# Shaping a minibinder against a Pseudoalteromonas DUF3168 protein

This site on the DUF3168 domain-containing protein from Pseudoalteromonas posed a mixed chemical problem. Aliphatic and aromatic side chains lay beside serines and acidic residues, so a binder had to cover nonpolar surface without stranding polar groups away from water.

Target sequence: MIELAIPSILSLVLDNVYHIKISEMNKDAALCWRIVTDKPNDVLSRYGQRVARVQISSVSSDPLQANSLSKELRYFLRNIRGAFNGVTINSISEKETIPDYSGDPDVHRKIIDFNFHYGEQP

Starting minibinder, 66 residues: SRREKIARSVRKAVKAAQGNENFLVAFYHLLKSRYPDLSDKEIKEFFWEQLAGDPELGRRLLERMN

In silico complex, binder last:
Amino acid sequence: MIELAIPSILSLVLDNVYHIKISEMNKDAALCWRIVTDKPNDVLSRYGQRVARVQISSVSSDPLQANSLSKELRYFLRNIRGAFNGVTINSISEKETIPDYSGDPDVHRKIIDFNFHYGEQP
Amino acid sequence: SRREKIARSVRKAVKAAQGNENFLVAFYHLLKSRYPDLSDKEIKEFFWEQLAGDPELGRRLLERMN
């Protein structure tokens, strides 16, 4: 399941990873992820290929740290090719940056949608 | 310890990569960025330890990890 692969991948970038919302406020930085869509590849679906649109937030109380984490995340994800928890990642592409409309001046978020192109192992 | 944590992360990356050199080079640079106090040699040793079973891959990767 792609939901098991995503946190495994992100933990290589930063070990403080949350699904959907950040539940612990004691860390300087965090990665938070949610799946926006997860659908069969239009051309390769019969070969078990899928595309998940995953929104990933790089979060920190320090805006420079949030920016740095986001740059590390983008660099690393564009180079991912491998197997994580029975999921083969074929490629990850950046789709768009989303503005942070939360309004909290003490929390800085860099929000990026990625397409995860993947297949499941038998 | 920090050393044990890095070792576990490198082991996880090597296993996941399934021999993909670009992935492992990218992870090496990520570690350099995250731990600027560690020398290139110290970081490479973590990879060397995990690649002992595939010395051809290990040699090619260490040539690319600059």

All structures and binding effects described here came from prediction, not measurement. Each variant was built on, and compared with, the best design so far, called the baseline. Residues belong to the binder unless marked as the target's.

## The aromatic pair on helix 2

Our calculations indicated that F27V strongly disfavored complex formation. F27 had rested against target L12 and F76, and with valine there was no reliable model of the complex. A short, branched side chain probably could not span those two residues.

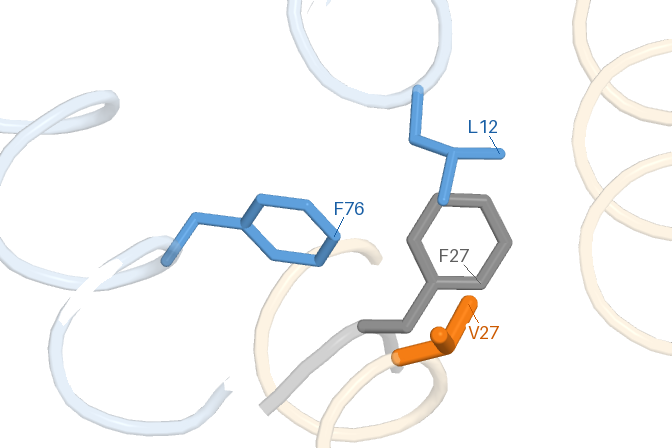
F27V beside target L12 and F76, with the old side chain gray, the new one orange and target residues blue. Only one of the repeated predictions is pictured each time, with dashes for its possible hydrogen bonds; the discussion ignores those that don't recur across predictions.

Modelling F23R suggested much poorer binding. One turn from F27, F23 had lain among target L12, F76, I80 and F84. Arginine would bring a charge into this nonpolar cluster, which may be why no convincing bound arrangement emerged.

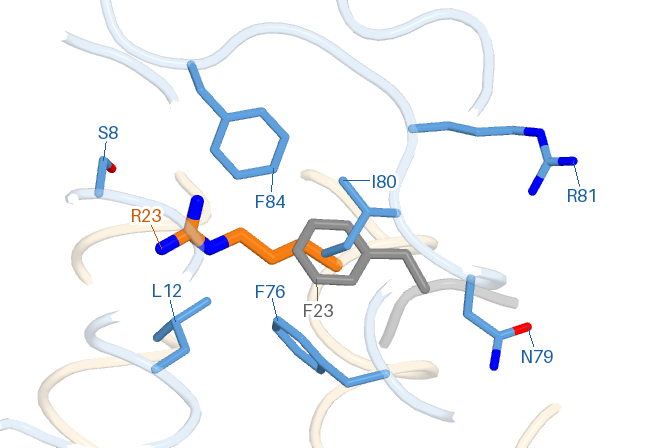
F23R with target residues including L12, F76, I80 and F84.

With K12T/A16F/Q18V/F23T, the binder was predicted to bind less tightly. On helix 1, T12 lost the lysine's hydrogen bonds to target S8 and S11, while F16 still touched target F84 but lacked the backbone hydrogen bond to target A83. V18, in the loop, made no lasting contact, and T23 reached only target F76 and I80. Any of these changes could have contributed.

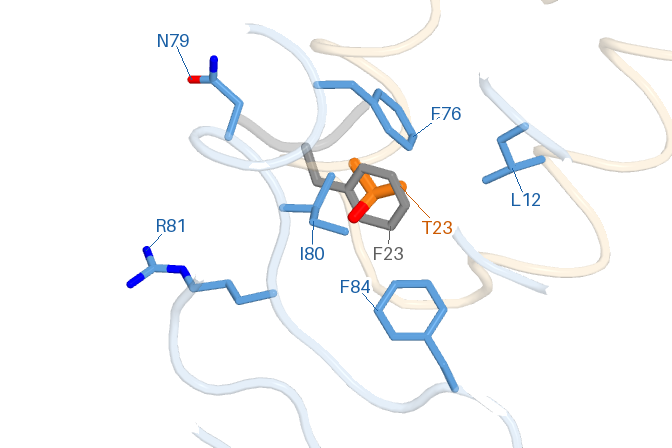
F23T with target residues including L12, F76, I80 and F84.

## Helices 1 and 2 around target L12 and F76

The binder with S9L was expected to bind more avidly than the baseline. S9, on helix 1, had only grazed target L12, whereas leucine packed against it. The added nonpolar contact presumably outweighed the loss of contacts from A13 to target L12 and from N20 to target R81. S9L was carried forward.

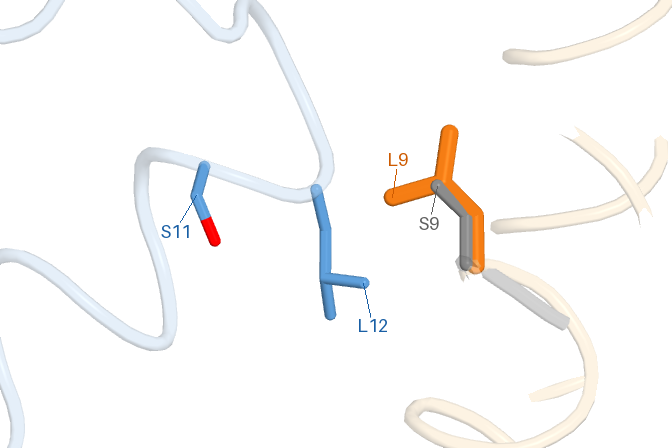
S9L beside target S11 and L12.

Predicted affinity following A26L fell sharply. A26, on helix 2, had sat against target Y75 and N79, and the variant could not be placed with confidence. The helix probably passed too close to the target there to admit leucine.

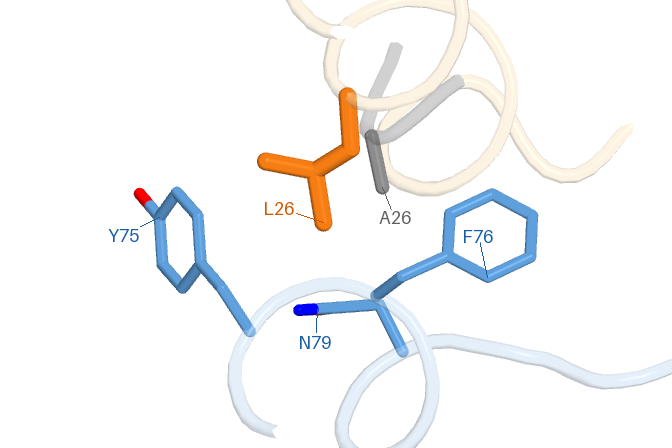
A26L beside target Y75, F76 and N79.

Our calculations indicated that F27W weighed heavily against complex formation. No dependable interface replaced the packing of F27 on target L12 and F76. Since valine had also fared badly, the position seemed to need a particular size and shape, and aromatic character alone was insufficient.

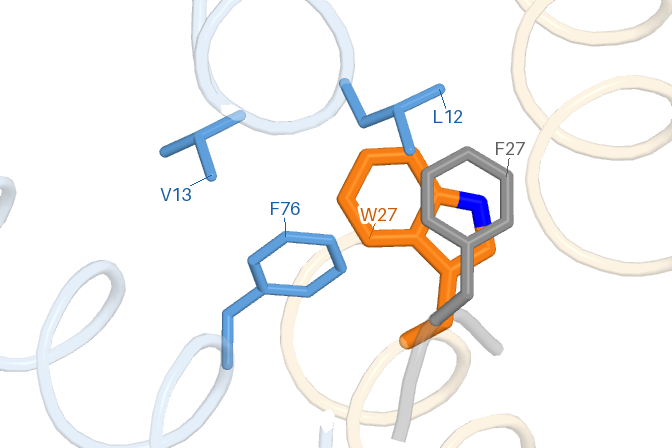
F27W beside target L12, V13 and F76.

Modelling F23M suggested poorer binding. Methionine kept target I80 but let go of target L12, F76 and F84, although N20 regained target R81. A flexible chain apparently covered this cluster less well than a phenyl ring.

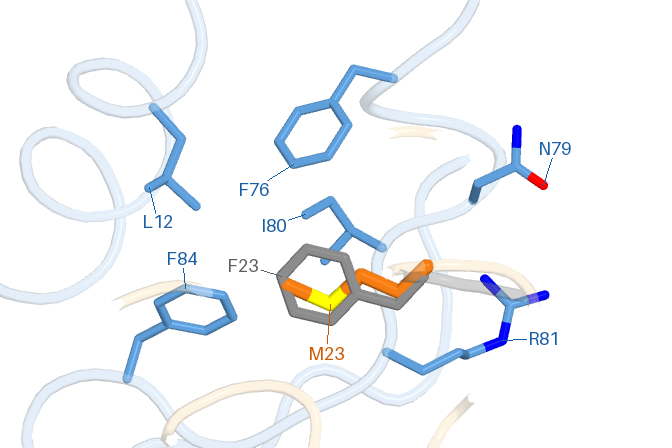
F23M with target residues including L12, F76, I80 and F84.

With K5L/F23W/F27I/L30I, the modelled binder held the target far less tightly. L5 lost the salt bridge to target D15, which paired with R8 and K12 instead, and K12 left target S8. W23 reached target G82 and hydrogen-bonded to the backbone of target R81, but lost target F76. I27 still met target L12 and F76, and I30 exchanged target V13 for target Y75. The new contacts evidently did not compensate, though no single mutation could be blamed.

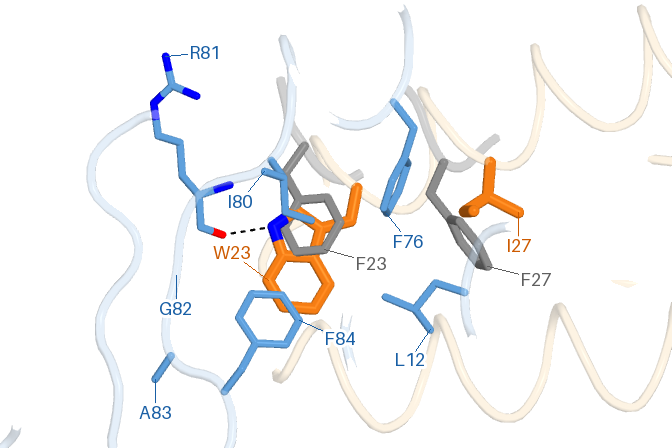
F23W/F27I with target residues including L12, F76, R81 and F84.

## The far end of helix 2, and helix 4

The binder with L30V/S33K/L62I/E63A was expected to bind more avidly than the baseline. Valine kept target F76 but gave up leucine's contacts with target V13 and E72. K33 lay against target E72, replacing a hydrogen bond and perhaps adding charge attraction. The unchanged R34 traded its salt bridge to target E72 and its hydrogen bond to the target V13 backbone for hydrogen bonds to the backbone of target S11 and L12, plus packing against target L14. Positions 62 and 63, on helix 4, had no stable target contact before or after. All four mutations were carried forward, their separate contributions unresolved.

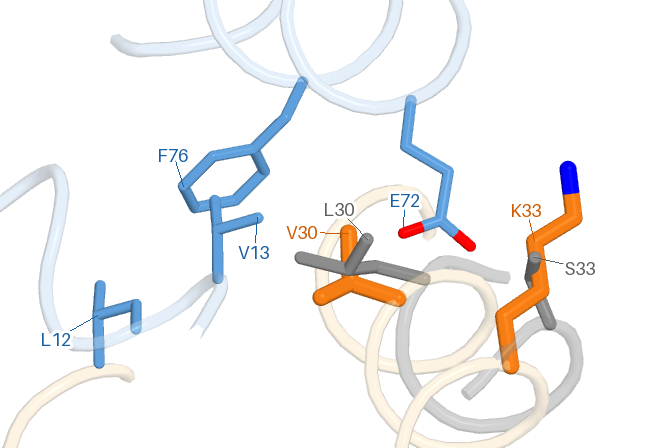
L30V/S33K beside target L12, V13, E72 and F76.

Computed affinity following L9S/Y28F/V30L/I62L decreased. L30 recovered target V13 and E72, while R34 lost its hydrogen bond to the target S11 backbone, hinting that a smaller residue 30 gave the arginine room. L9 only brushed target S11 and L12 in this baseline, and S9 brushed just the latter. Positions 28 and 62 stayed off the interface. The cause could not be narrowed to one mutation.

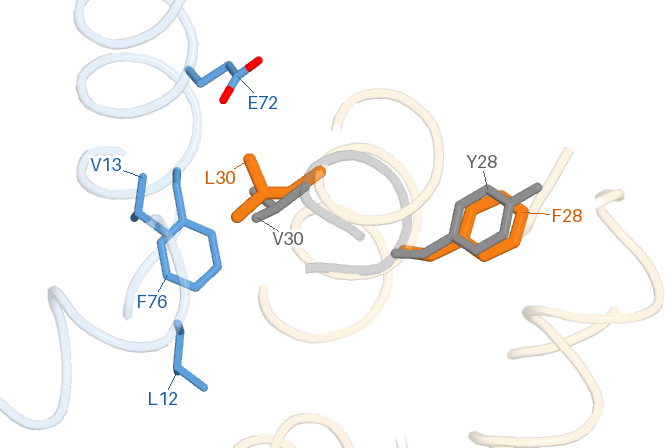
Y28F/V30L with target L12, V13, E72 and F76.

Our calculations indicated that F27I, this time alone, strongly disfavored complex formation. Where F27 had bridged target L12 and F76, isoleucine gave no trustworthy complex. Like valine, it branches near the backbone and probably imitated a flat ring poorly.

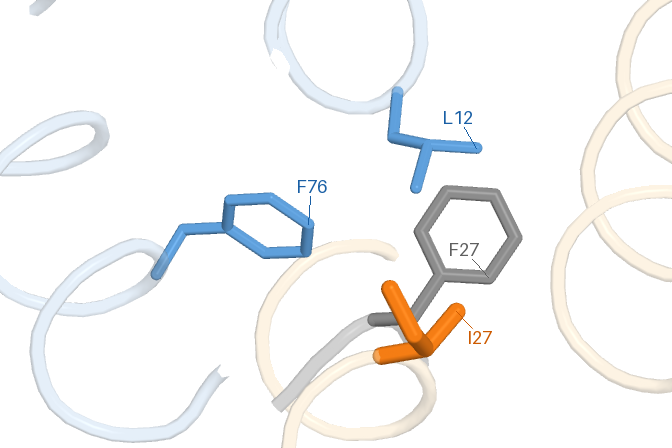
F27I beside target L12 and F76.

Modelling L57M suggested essentially unchanged binding. Neither side chain at this helix 4 position engaged the target steadily, consistent with a neutral exchange. The baseline kept L57.

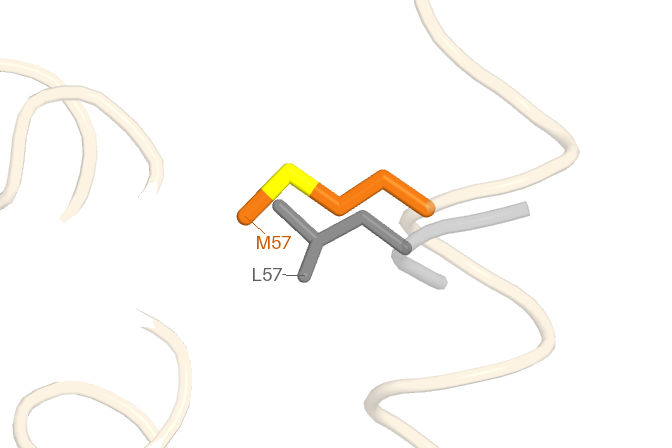
L57M, with no target residue near enough to draw.

## The polar rim and the nonpolar center

With N22L/F23W/A26E/R34Y, the binder was predicted to bind far less tightly. No reliable complex emerged, so only the old contacts offered clues. N22 had merely skimmed target N79, but W23 enlarged a central side chain, and E26 brought bulk and charge toward target Y75 and N79. Tyrosine also could not reproduce the salt bridge that R34 made with target D15 in this baseline.

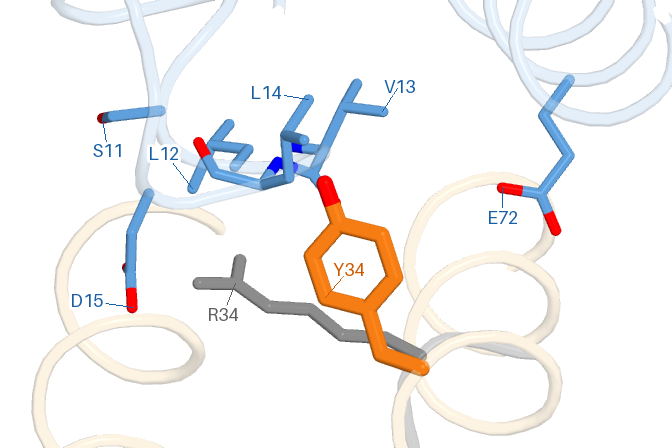
R34Y, overlaid on the earlier design's pose, near target S11 to D15 and E72.

The binder with A16G/Q18H/F27W/R34Q was expected to bind much less avidly than the baseline, and its placement was uncertain. Glycine removed the methyl group that had met target F84, and glutamine removed the charge paired with target D15. Q18 had scarcely reached target G82 and A83. F27W, already costly alone, might have sufficed to explain the result.

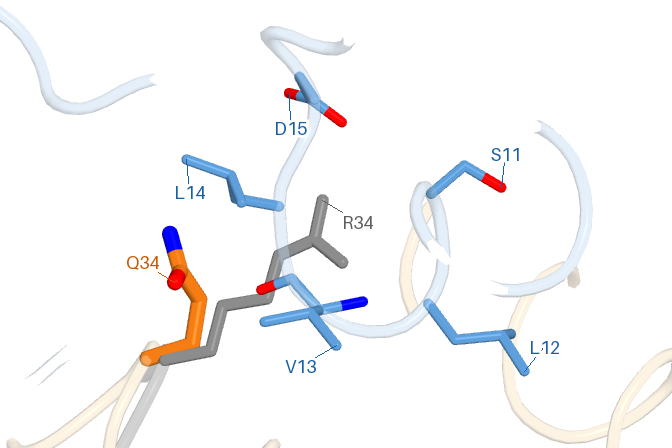
R34Q, overlaid on the earlier design's pose, near target S11 to D15.

Predicted affinity following K5F/Q18E/A26G/F27A dropped steeply, leaving no well-defined complex. Besides altering the peripheral Q18, the variant removed the lysine paired with target D15, the methyl against target Y75 and N79, and the ring against target L12 and F76. Glycine may also have loosened helix 2.

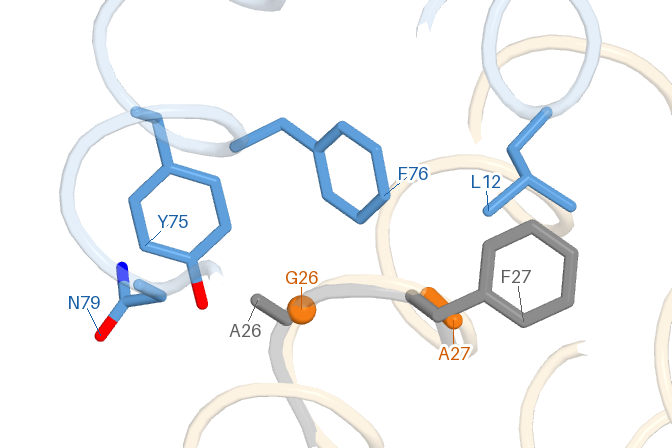
A26G/F27A, overlaid on the earlier design's pose, near target L12, Y75, F76 and N79.

Our calculations indicated that F27M disfavored complex formation. Methionine preserved contact with target L12 and F76, while A26 gained target F76 and R34 lost target L14. The penalty was milder than for valine, isoleucine or tryptophan, perhaps because an unbranched chain could adapt to the space without filling it as phenylalanine did.

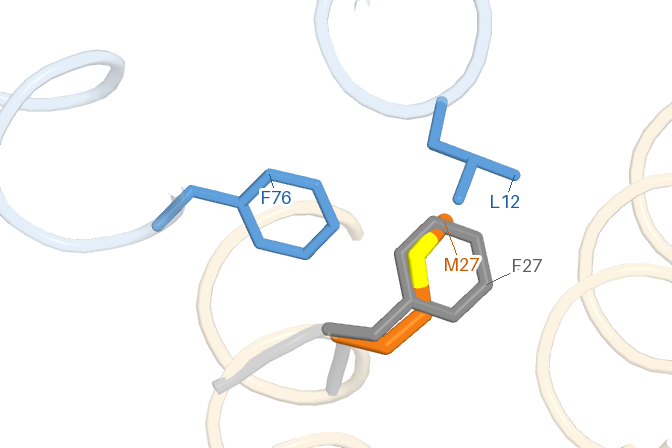
F27M beside target L12 and F76.

With K5E/L9V/A16P/V30A, the binder was computed to bind far less tightly and had no credible docked position. E5 put a like charge near target D15, and proline probably distorted helix 1 where A16 had hydrogen-bonded to target A83. V9 and A30 trimmed nonpolar side chains near target L12 and F76, respectively. These effects could not be separated.

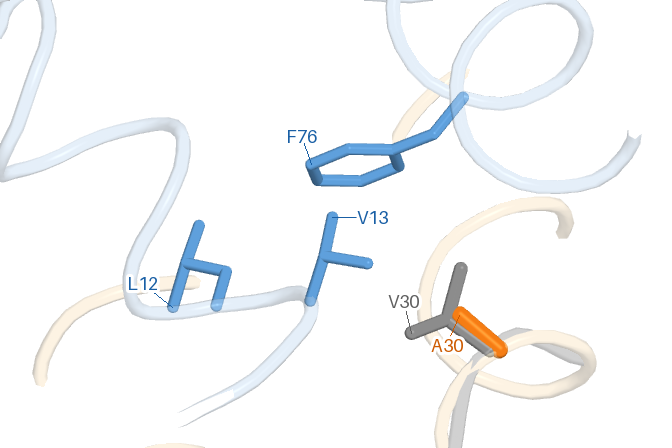
V30A, overlaid on the earlier design's pose, near target L12, V13 and F76.

## The whole interface

The best design carried S9L/L30V/S33K/L62I/E63A. It was predicted to bind far better than the start, through a confidently modelled interface.

Final sequence: SRREKIARLVRKAVKAAQGNENFLVAFYHVLKKRYPDLSDKEIKEFFWEQLAGDPELGRRLIARMN

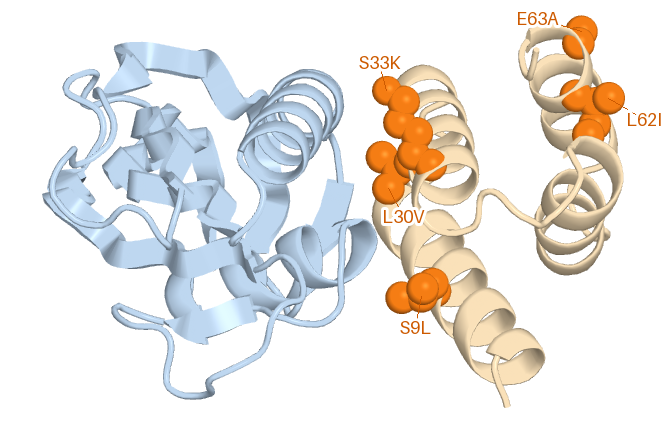
The final complex, with the target pale blue, the binder pale orange and side chains that differ from the start as orange spheres.

The predictions favored phenylalanine at both 23 and 27, sharing target L12 and F76, with F23 extending to target I80 and F84. Around them they favored a small A26 against target Y75 and N79, and leucine over serine at 9.

Support for the other positions was less direct, coming from combined mutations. The preferred design had A16 beside the target strand at A83 and F84, and a compact V30 on target F76. Basic residues met the polar rim: K5 at target D15, K12 at target S8 and S11, K33 at target E72, and R34 at target D15 and the nearby backbone.

The predictions argued most clearly against replacing either phenylalanine, even with another nonpolar residue, and against bulk at 26. More tentatively, they disfavored glycine or proline at helical contact positions and the removal of positive charge facing target D15.